A histidine, set in a helix just beyond an exposed β-strand, marked the binding site on conjugal transfer protein TraB from Chryseobacterium polytrichastri. Around it lay aliphatic side chains, with a glycine-containing loop at the strand's other end.

The target sequence was: MTSKKMRKTNKENIRKYETLFLDNRYPSGRNGKVVYIRPEYHERLLRIVQMTREEKTTLYSYIDNIFEHHFKEFGIDITDFFNERNKPIL

The starting 94-residue minibinder was: GRIFLGKFKNKDAQIALERIIFNLVEILRHVRETGEFDEEAYERTLQAYEDAKAKYEDEDENAREGIEFLKEEIKRYGEEIRRALEEARRRAAQ

Predicted structure:
Amino acid sequence: MTSKKMRKTNKENIRKYETLFLDNRYPSGRNGKVVYIRPEYHERLLRIVQMTREEKTTLYSYIDNIFEHHFKEFGIDITDFFNERNKPIL
Amino acid sequence: GRIFLGKFKNKDAQIALERIIFNLVEILRHVRETGEFDEEAYERTLQAYEDAKAKYEDEDENAREGIEFLKEEIKRYGEEIRRALEEARRRAAQ
């Protein structure tokens, strides 16, 4: 059997993942919305939140953390993208 | 799959909702992979829905909407499980 070399676990990156995505942030909520996502992502998200026994992360919190991370990482790029498209004709 | 993006005031209600959906997804996956229907898991999931409805439905507007969402998802997954069982039986007869 050909041995497959296992990737080294980076404990610092695991701690970053926990801080970014497993934290239960409770922002003010409004009326809920139903969204459809790909079945494989739905199953992955459900498995992830079921495995957070100590953190008790909810699907709502996990998804909200994903959005927050995305806007923090790309917020400037998003702004620049729309500013370039919104340039005056003259 | 469908996700309800309402924040419940009671986190336990939200966890219960998500566990019910997870159990339905796992029952359906098991039927699709093996042709076997875990009827006891399904009945426990239906009971968990009735328990969650009784405990949480009136706590806040998002919980009420979430329980309605669960009712719809139980119907949808029930239909999907039935179709998956029919397909599994058809393949076994070949």

The binder's first strand paired with target Lys33 to Ile37, beside that histidine, His42. Its first helix lay across target Leu46 and Leu59, and its third helix reached the loop. All structures and binding outcomes described here were predicted, and none was measured. Each variant was compared with the baseline, the best design up to that point. Residues belong to the binder unless assigned to the target.

Introducing aspartate in place of Glu18 and threonine in place of Ile21 improved predicted binding. In the first helix, Asp18 kept the hydrogen bond to the backbone of target Leu59 while giving up packing against target Thr58, and Thr21 still met target Leu46. Smaller side chains may have fitted this face better, although neither could be credited separately. Both entered the baseline.

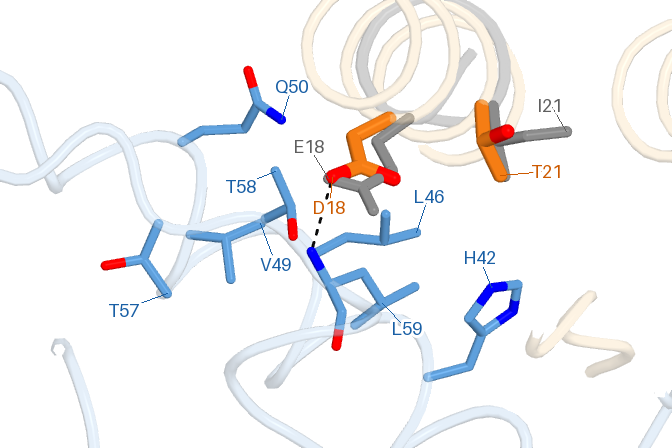
Aspartate in place of Glu18 and threonine in place of Ile21, with old side chains gray, new ones orange, and target residues including Leu46, Thr58 and Leu59 blue. These views use one predicted model apiece and draw its polar contacts as dashes; the text goes by what most predictions agree on, which may be fewer bonds.

With aspartate in place of Leu5 and tyrosine in place of Val25, predicted affinity worsened greatly. Leu5 had rested on target Val35, Tyr60 and Ile63, and Val25 on target Glu43, but the variant could not be docked reliably. Burying a carboxylate in that hydrophobic patch was a plausible cause, though the bulky tyrosine may have contributed.

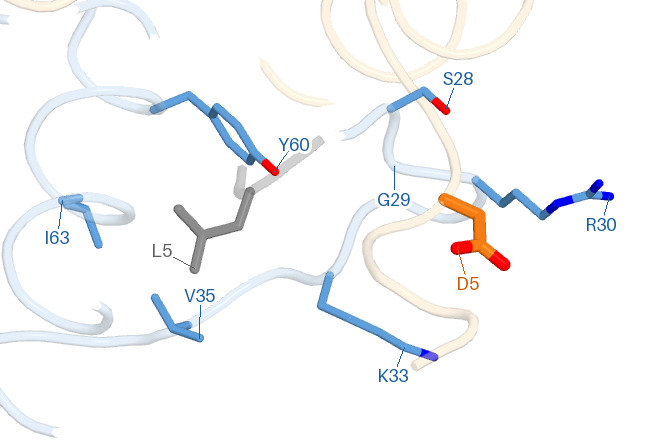
Aspartate in place of Leu5, laid onto the earlier pose near target Val35, Tyr60 and Ile63.

Applied to the baseline, leucine in place of Arg19 was about neutral for modelled binding and was not kept. The arginine had only grazed target Gln50, and the leucine merely brushed target Gln50 and Arg53, suggesting that this helical position was peripheral.

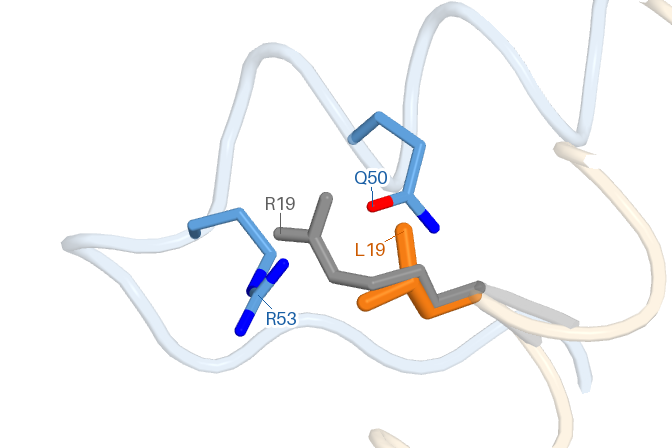
Leucine in place of Arg19, beside target Gln50 and Arg53.

Introducing arginine in place of Gly1, glutamine in place of Lys7 and glutamine in place of Ile15 strengthened predicted binding. Arg1 retained the backbone pairing with target Ile37 and added packing against target Pro39 and His42. In the binder's loop, Gln7 hydrogen-bonded to the target backbone at Pro27, where lysine had used Arg25. Gln15 stayed against target Lys56 and added a hydrogen bond to the backbone of target Thr57, which an isoleucine side chain cannot make. Any of these could have helped, and all three mutations were carried forward.

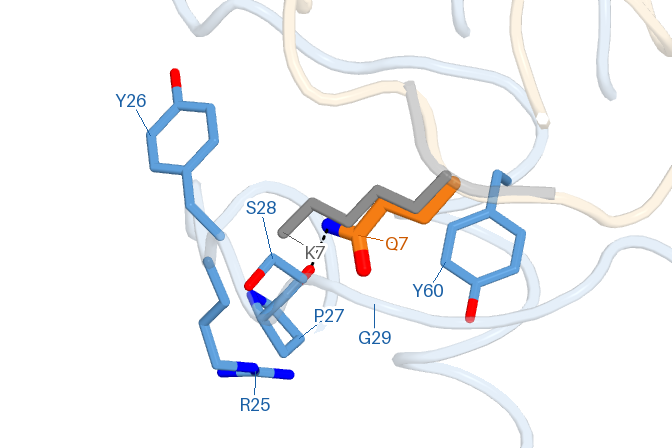
Glutamine in place of Lys7, near target Arg25, Pro27 and Tyr60.

For valine in place of Arg2, computed affinity fell sharply. Arg2 had lain across Val34 and Tyr36 of the target strand, and without it no trustworthy complex emerged. Valine generally suits β-strands, so the loss probably reflected its inability to cover the aromatic ring as arginine's long chain and flat guanidinium group can.

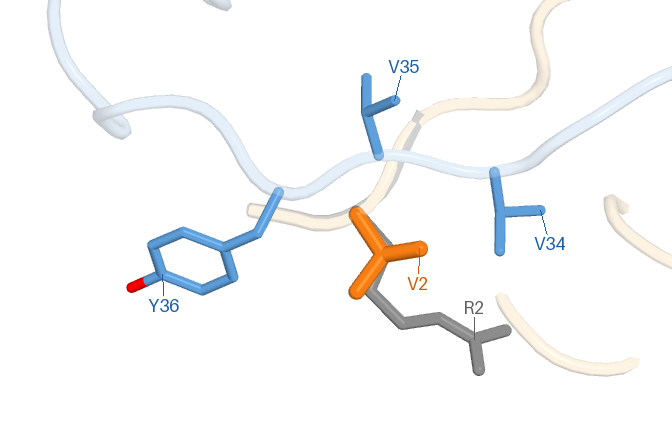
Valine in place of Arg2, opposite target Val34 and Tyr36.

On the same baseline, arginine in place of Gln7 neither favored nor disfavored predicted binding appreciably. It preserved packing with target Pro27 and Tyr60, and exchanged the hydrogen bond to the target's Pro27 backbone for one to its Tyr26. The trade appeared even, and glutamine stayed.

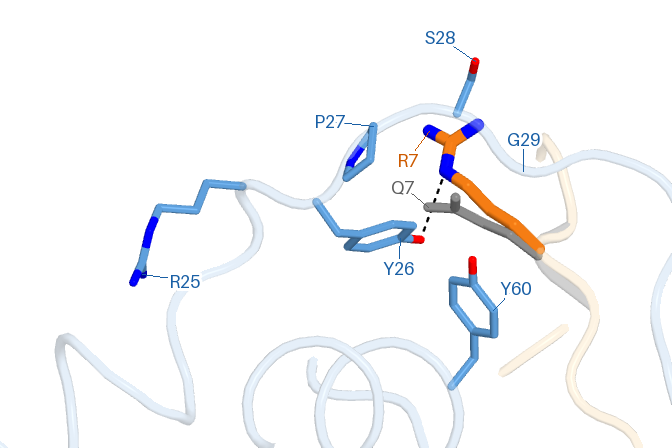
Arginine in place of Gln7, near target Tyr26, Pro27 and Tyr60.

Putting lysine in place of Arg1 produced no real shift in expected binding. Lysine reproduced the backbone bond to target Ile37 and the packing with target Pro39 and His42, so either long, basic side chain seemed adequate. The baseline retained arginine.

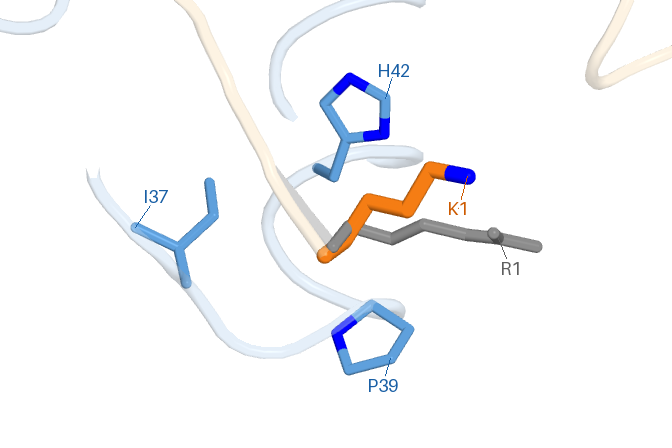
Lysine in place of Arg1, beside target Ile37, Pro39 and His42.

With valine in place of Lys11, predicted affinity improved. The lysine, in the first helix, had only skimmed target Asn24, Tyr26, Lys56 and Thr58, whereas valine settled against the target's Tyr26 and Lys56. A compact, uncharged group probably fitted more snugly while removing a positive charge near the target lysine. Val11 joined the baseline.

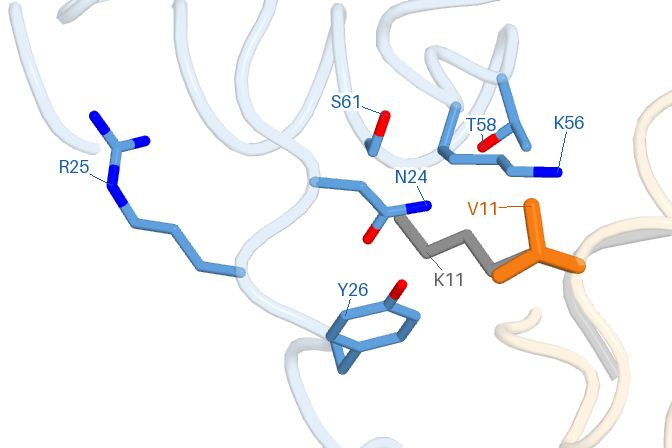
Valine in place of Lys11, among target Asn24, Tyr26, Lys56 and Thr58.

Applied to this baseline, glutamate in place of Asp12 was roughly neutral for computed binding. Aspartate had formed a salt bridge with target Lys56, while the longer glutamate found no lasting partner. The bridge therefore seemed to be worth little, as is common for ion pairs exposed to water. Asp12 remained.

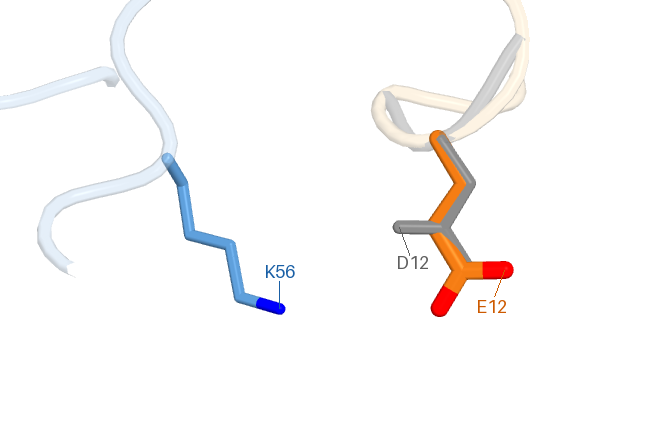
Glutamate in place of Asp12, with target Lys56.

Introducing isoleucine in place of Glu26 left predicted binding essentially unchanged. The mutation removed a negative charge close to target Glu43, but isoleucine scarcely reached that residue or target Arg47. Relieving the repulsion apparently offered no net gain, and the variant was set aside.

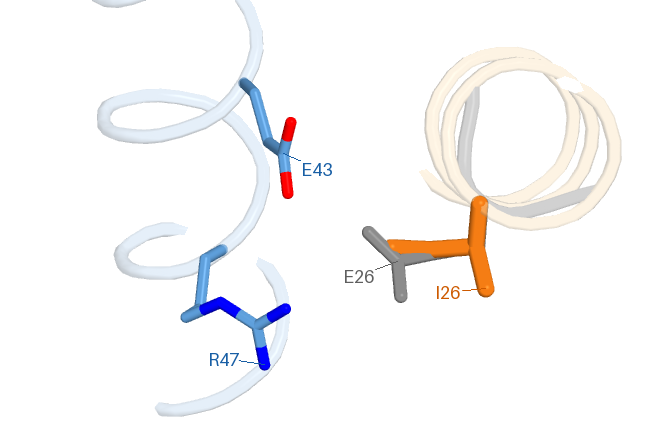
Isoleucine in place of Glu26, near target Glu43 and Arg47.

With lysine in place of Val11, aspartate in place of Phe22 and leucine in place of Glu61, modelled affinity dropped steeply, and the binder's placement became uncertain. Phe22 had covered target Leu46, Arg47 and Gln50, whereas Glu61 had made no consistent contact. Since earlier designs had docked with Lys11, exchanging the aromatic ring for a small acid was the likeliest main cause, although it was never tested alone.

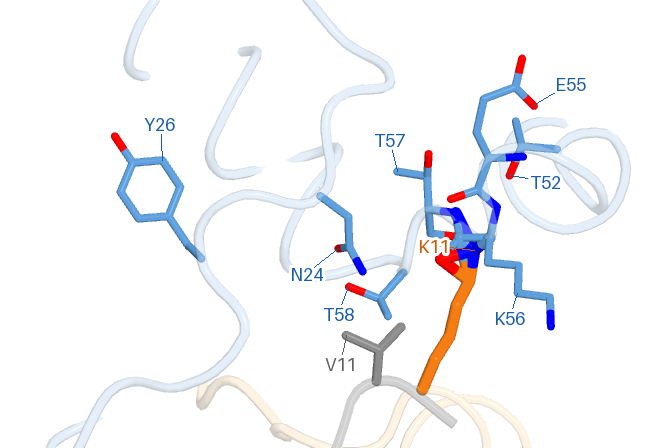
Lysine in place of Val11, near target Tyr26 and Lys56.

Applied to the baseline, proline in place of Arg1 disfavored predicted binding. Proline kept the backbone bond to target Ile37 and the packing with target Pro39 and His42, and also touched target Arg38. Nearby, Ile3 shifted its packing from target Val35 to target Ile63, but the contacts gave no clear explanation for the decline.

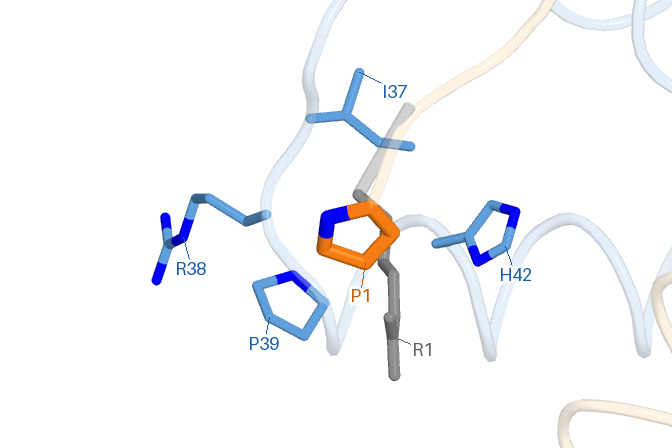
Proline in place of Arg1, beside target Arg38, Pro39 and His42.

Introducing glutamate in place of Phe4, methionine in place of Phe69 and phenylalanine in place of Tyr77 brought a large decline in predicted binding, with no dependable bound arrangement. Phe4 had lain over target Gly32 and Phe69 against target Val34, while Tyr77 had hardly reached target His42. Glycine leaves its backbone open to a flat ring, so lost aromatic cover may have mattered, but the three effects were inseparable.

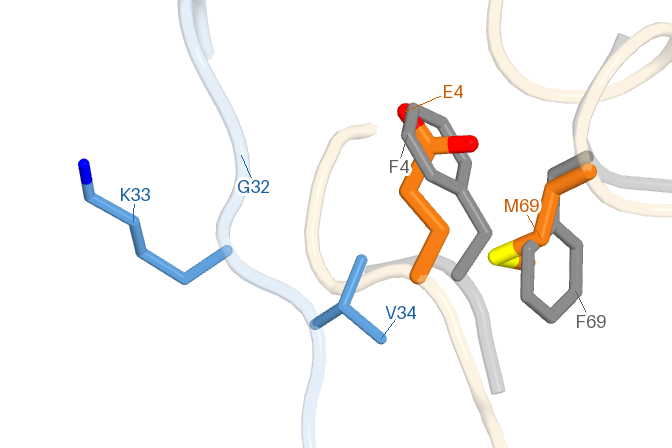
Glutamate in place of Phe4 and methionine in place of Phe69, near target Gly32, Lys33 and Val34.

For lysine in place of Arg2 together with methionine in place of Asp18, computed affinity was far worse, and no convincing complex formed. Methionine lacked the carboxylate that had bonded to the backbone of target Leu59, and lysine lacked the flat end group of the arginine that had met target Tyr36. Either loss could have been responsible.

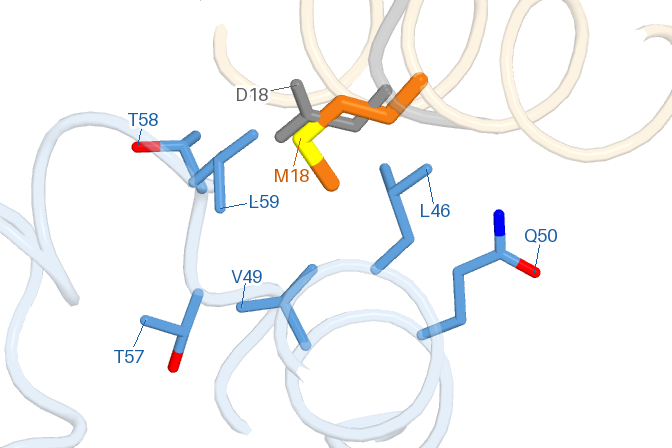
Methionine in place of Asp18, near target Val49, Thr58 and Leu59.

On the baseline, tyrosine in place of Arg1 and valine in place of Ile3 strongly disfavored modelled binding. Both kept their backbone pairing, and tyrosine met the same target residues as arginine. Val3 still touched target Ile37 and Leu59 but no longer packed against target Val35 or His42. This suggested an underfilled hydrophobic pocket, without excluding a cost from tyrosine.

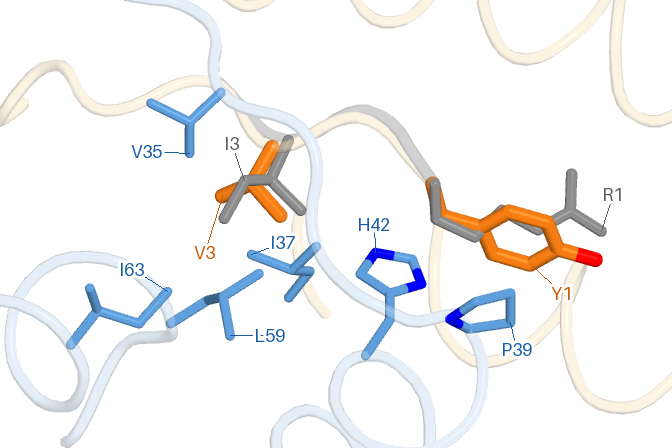
Valine in place of Ile3 and tyrosine in place of Arg1, among target Val35, Ile37, Pro39 and His42.

Combining lysine in place of Arg1 with methionine in place of Val11 gave a large loss of predicted binding. Lys1 preserved the arginine's contacts and had been neutral on an earlier baseline, which pointed to Met11. That side chain lay against target Asn24 and Tyr26 and left target Lys56, perhaps being too long for the space valine had occupied.

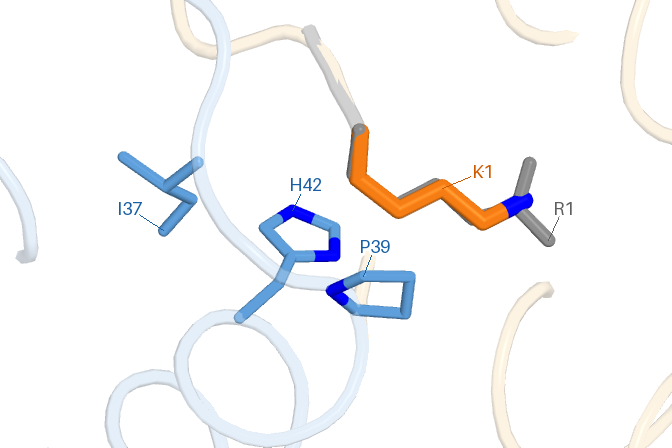
Lysine in place of Arg1, with target Ile37, Pro39 and His42.

With glycine in place of Arg1, restoring the starting residue, expected affinity worsened. The backbone bond to target Ile37 survived, but packing with target Pro39 and His42 vanished with the side chain. This single reversion indicated that Arg1 made a contribution of its own.

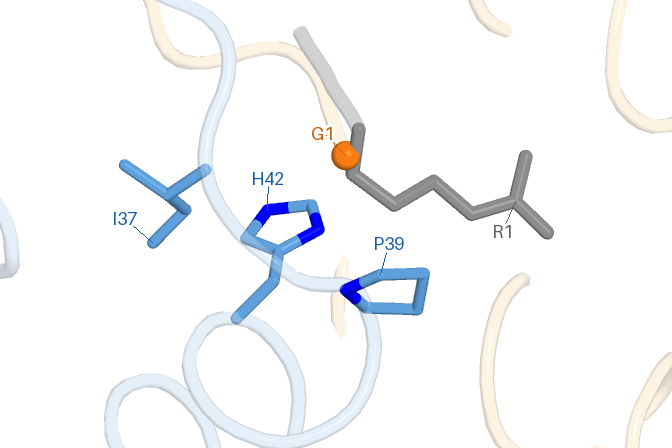
Glycine in place of Arg1, beside target Ile37, Pro39 and His42.

Applied to the baseline, tyrosine in place of Asn62 favored predicted binding and was kept. From the third helix, asparagine had hydrogen-bonded to the target backbone at Gly29 and Gly32, whereas tyrosine lay along target Gly29, Arg30 and Asn31. Gln7 also gained hydrogen bonds to the backbone of target Ser28 and Arg30, although Val11 lost touch with target Tyr26. The broad ring may have steadied the target loop against the binder.

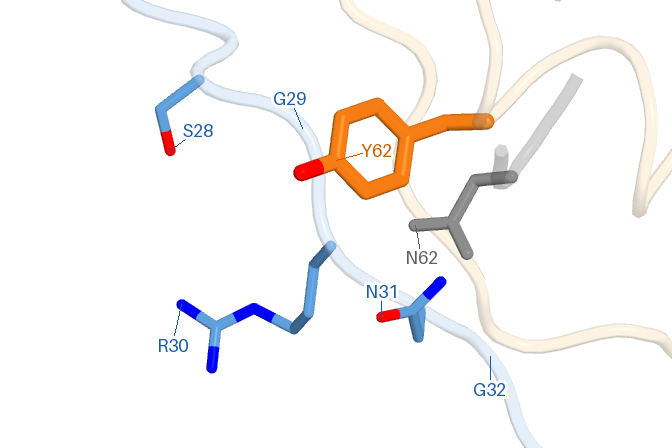
Tyrosine in place of Asn62, along the target loop from Ser28 to Gly32.

This variant was the best overall, with predicted binding far better than that of the starting design. It carried Arg1, Gln7, Val11, Gln15, Asp18, Thr21 and Tyr62.

Its sequence was: RRIFLGQFKNVDAQQALDRITFNLVEILRHVRETGEFDEEAYERTLQAYEDAKAKYEDEDEYAREGIEFLKEEIKRYGEEIRRALEEARRRAAQ

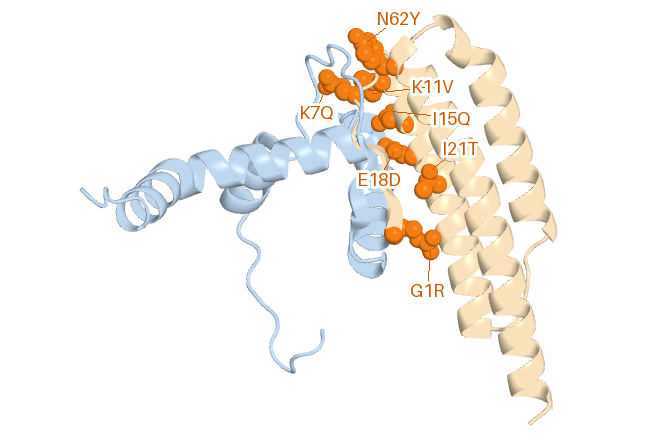
The final complex, with the target pale blue, the binder pale orange and side chains that differ from the start as orange spheres.

Taken together, the predictions favored a binder strand paired with the target's Lys33 to Ile37 and well covered by side chains. That meant arginine or lysine at position 1 against target Pro39 and His42, arginine at position 2 across target Val34 and Tyr36, and probably isoleucine and leucine at positions 3 and 5 in the hydrophobic patch. Beyond the strand, they favored compact valine at position 11, tyrosine at position 62, and a long hydrogen-bonding residue, glutamine or arginine, at position 7. Support for Gln15 and Asp18 as partners for the target backbone, for a small residue at position 21, and for aromatic rings at positions 4, 22 and 69 came only from combined mutations. Positions 12, 19 and 26 tolerated the replacements tried. The predictions disfavored glycine or proline at position 1 and valine at position 2 and, less certainly, a shorter side chain at position 3, methionine at position 11 or 18, and acids in place of the hydrophobic residues at positions 4, 5 and 22.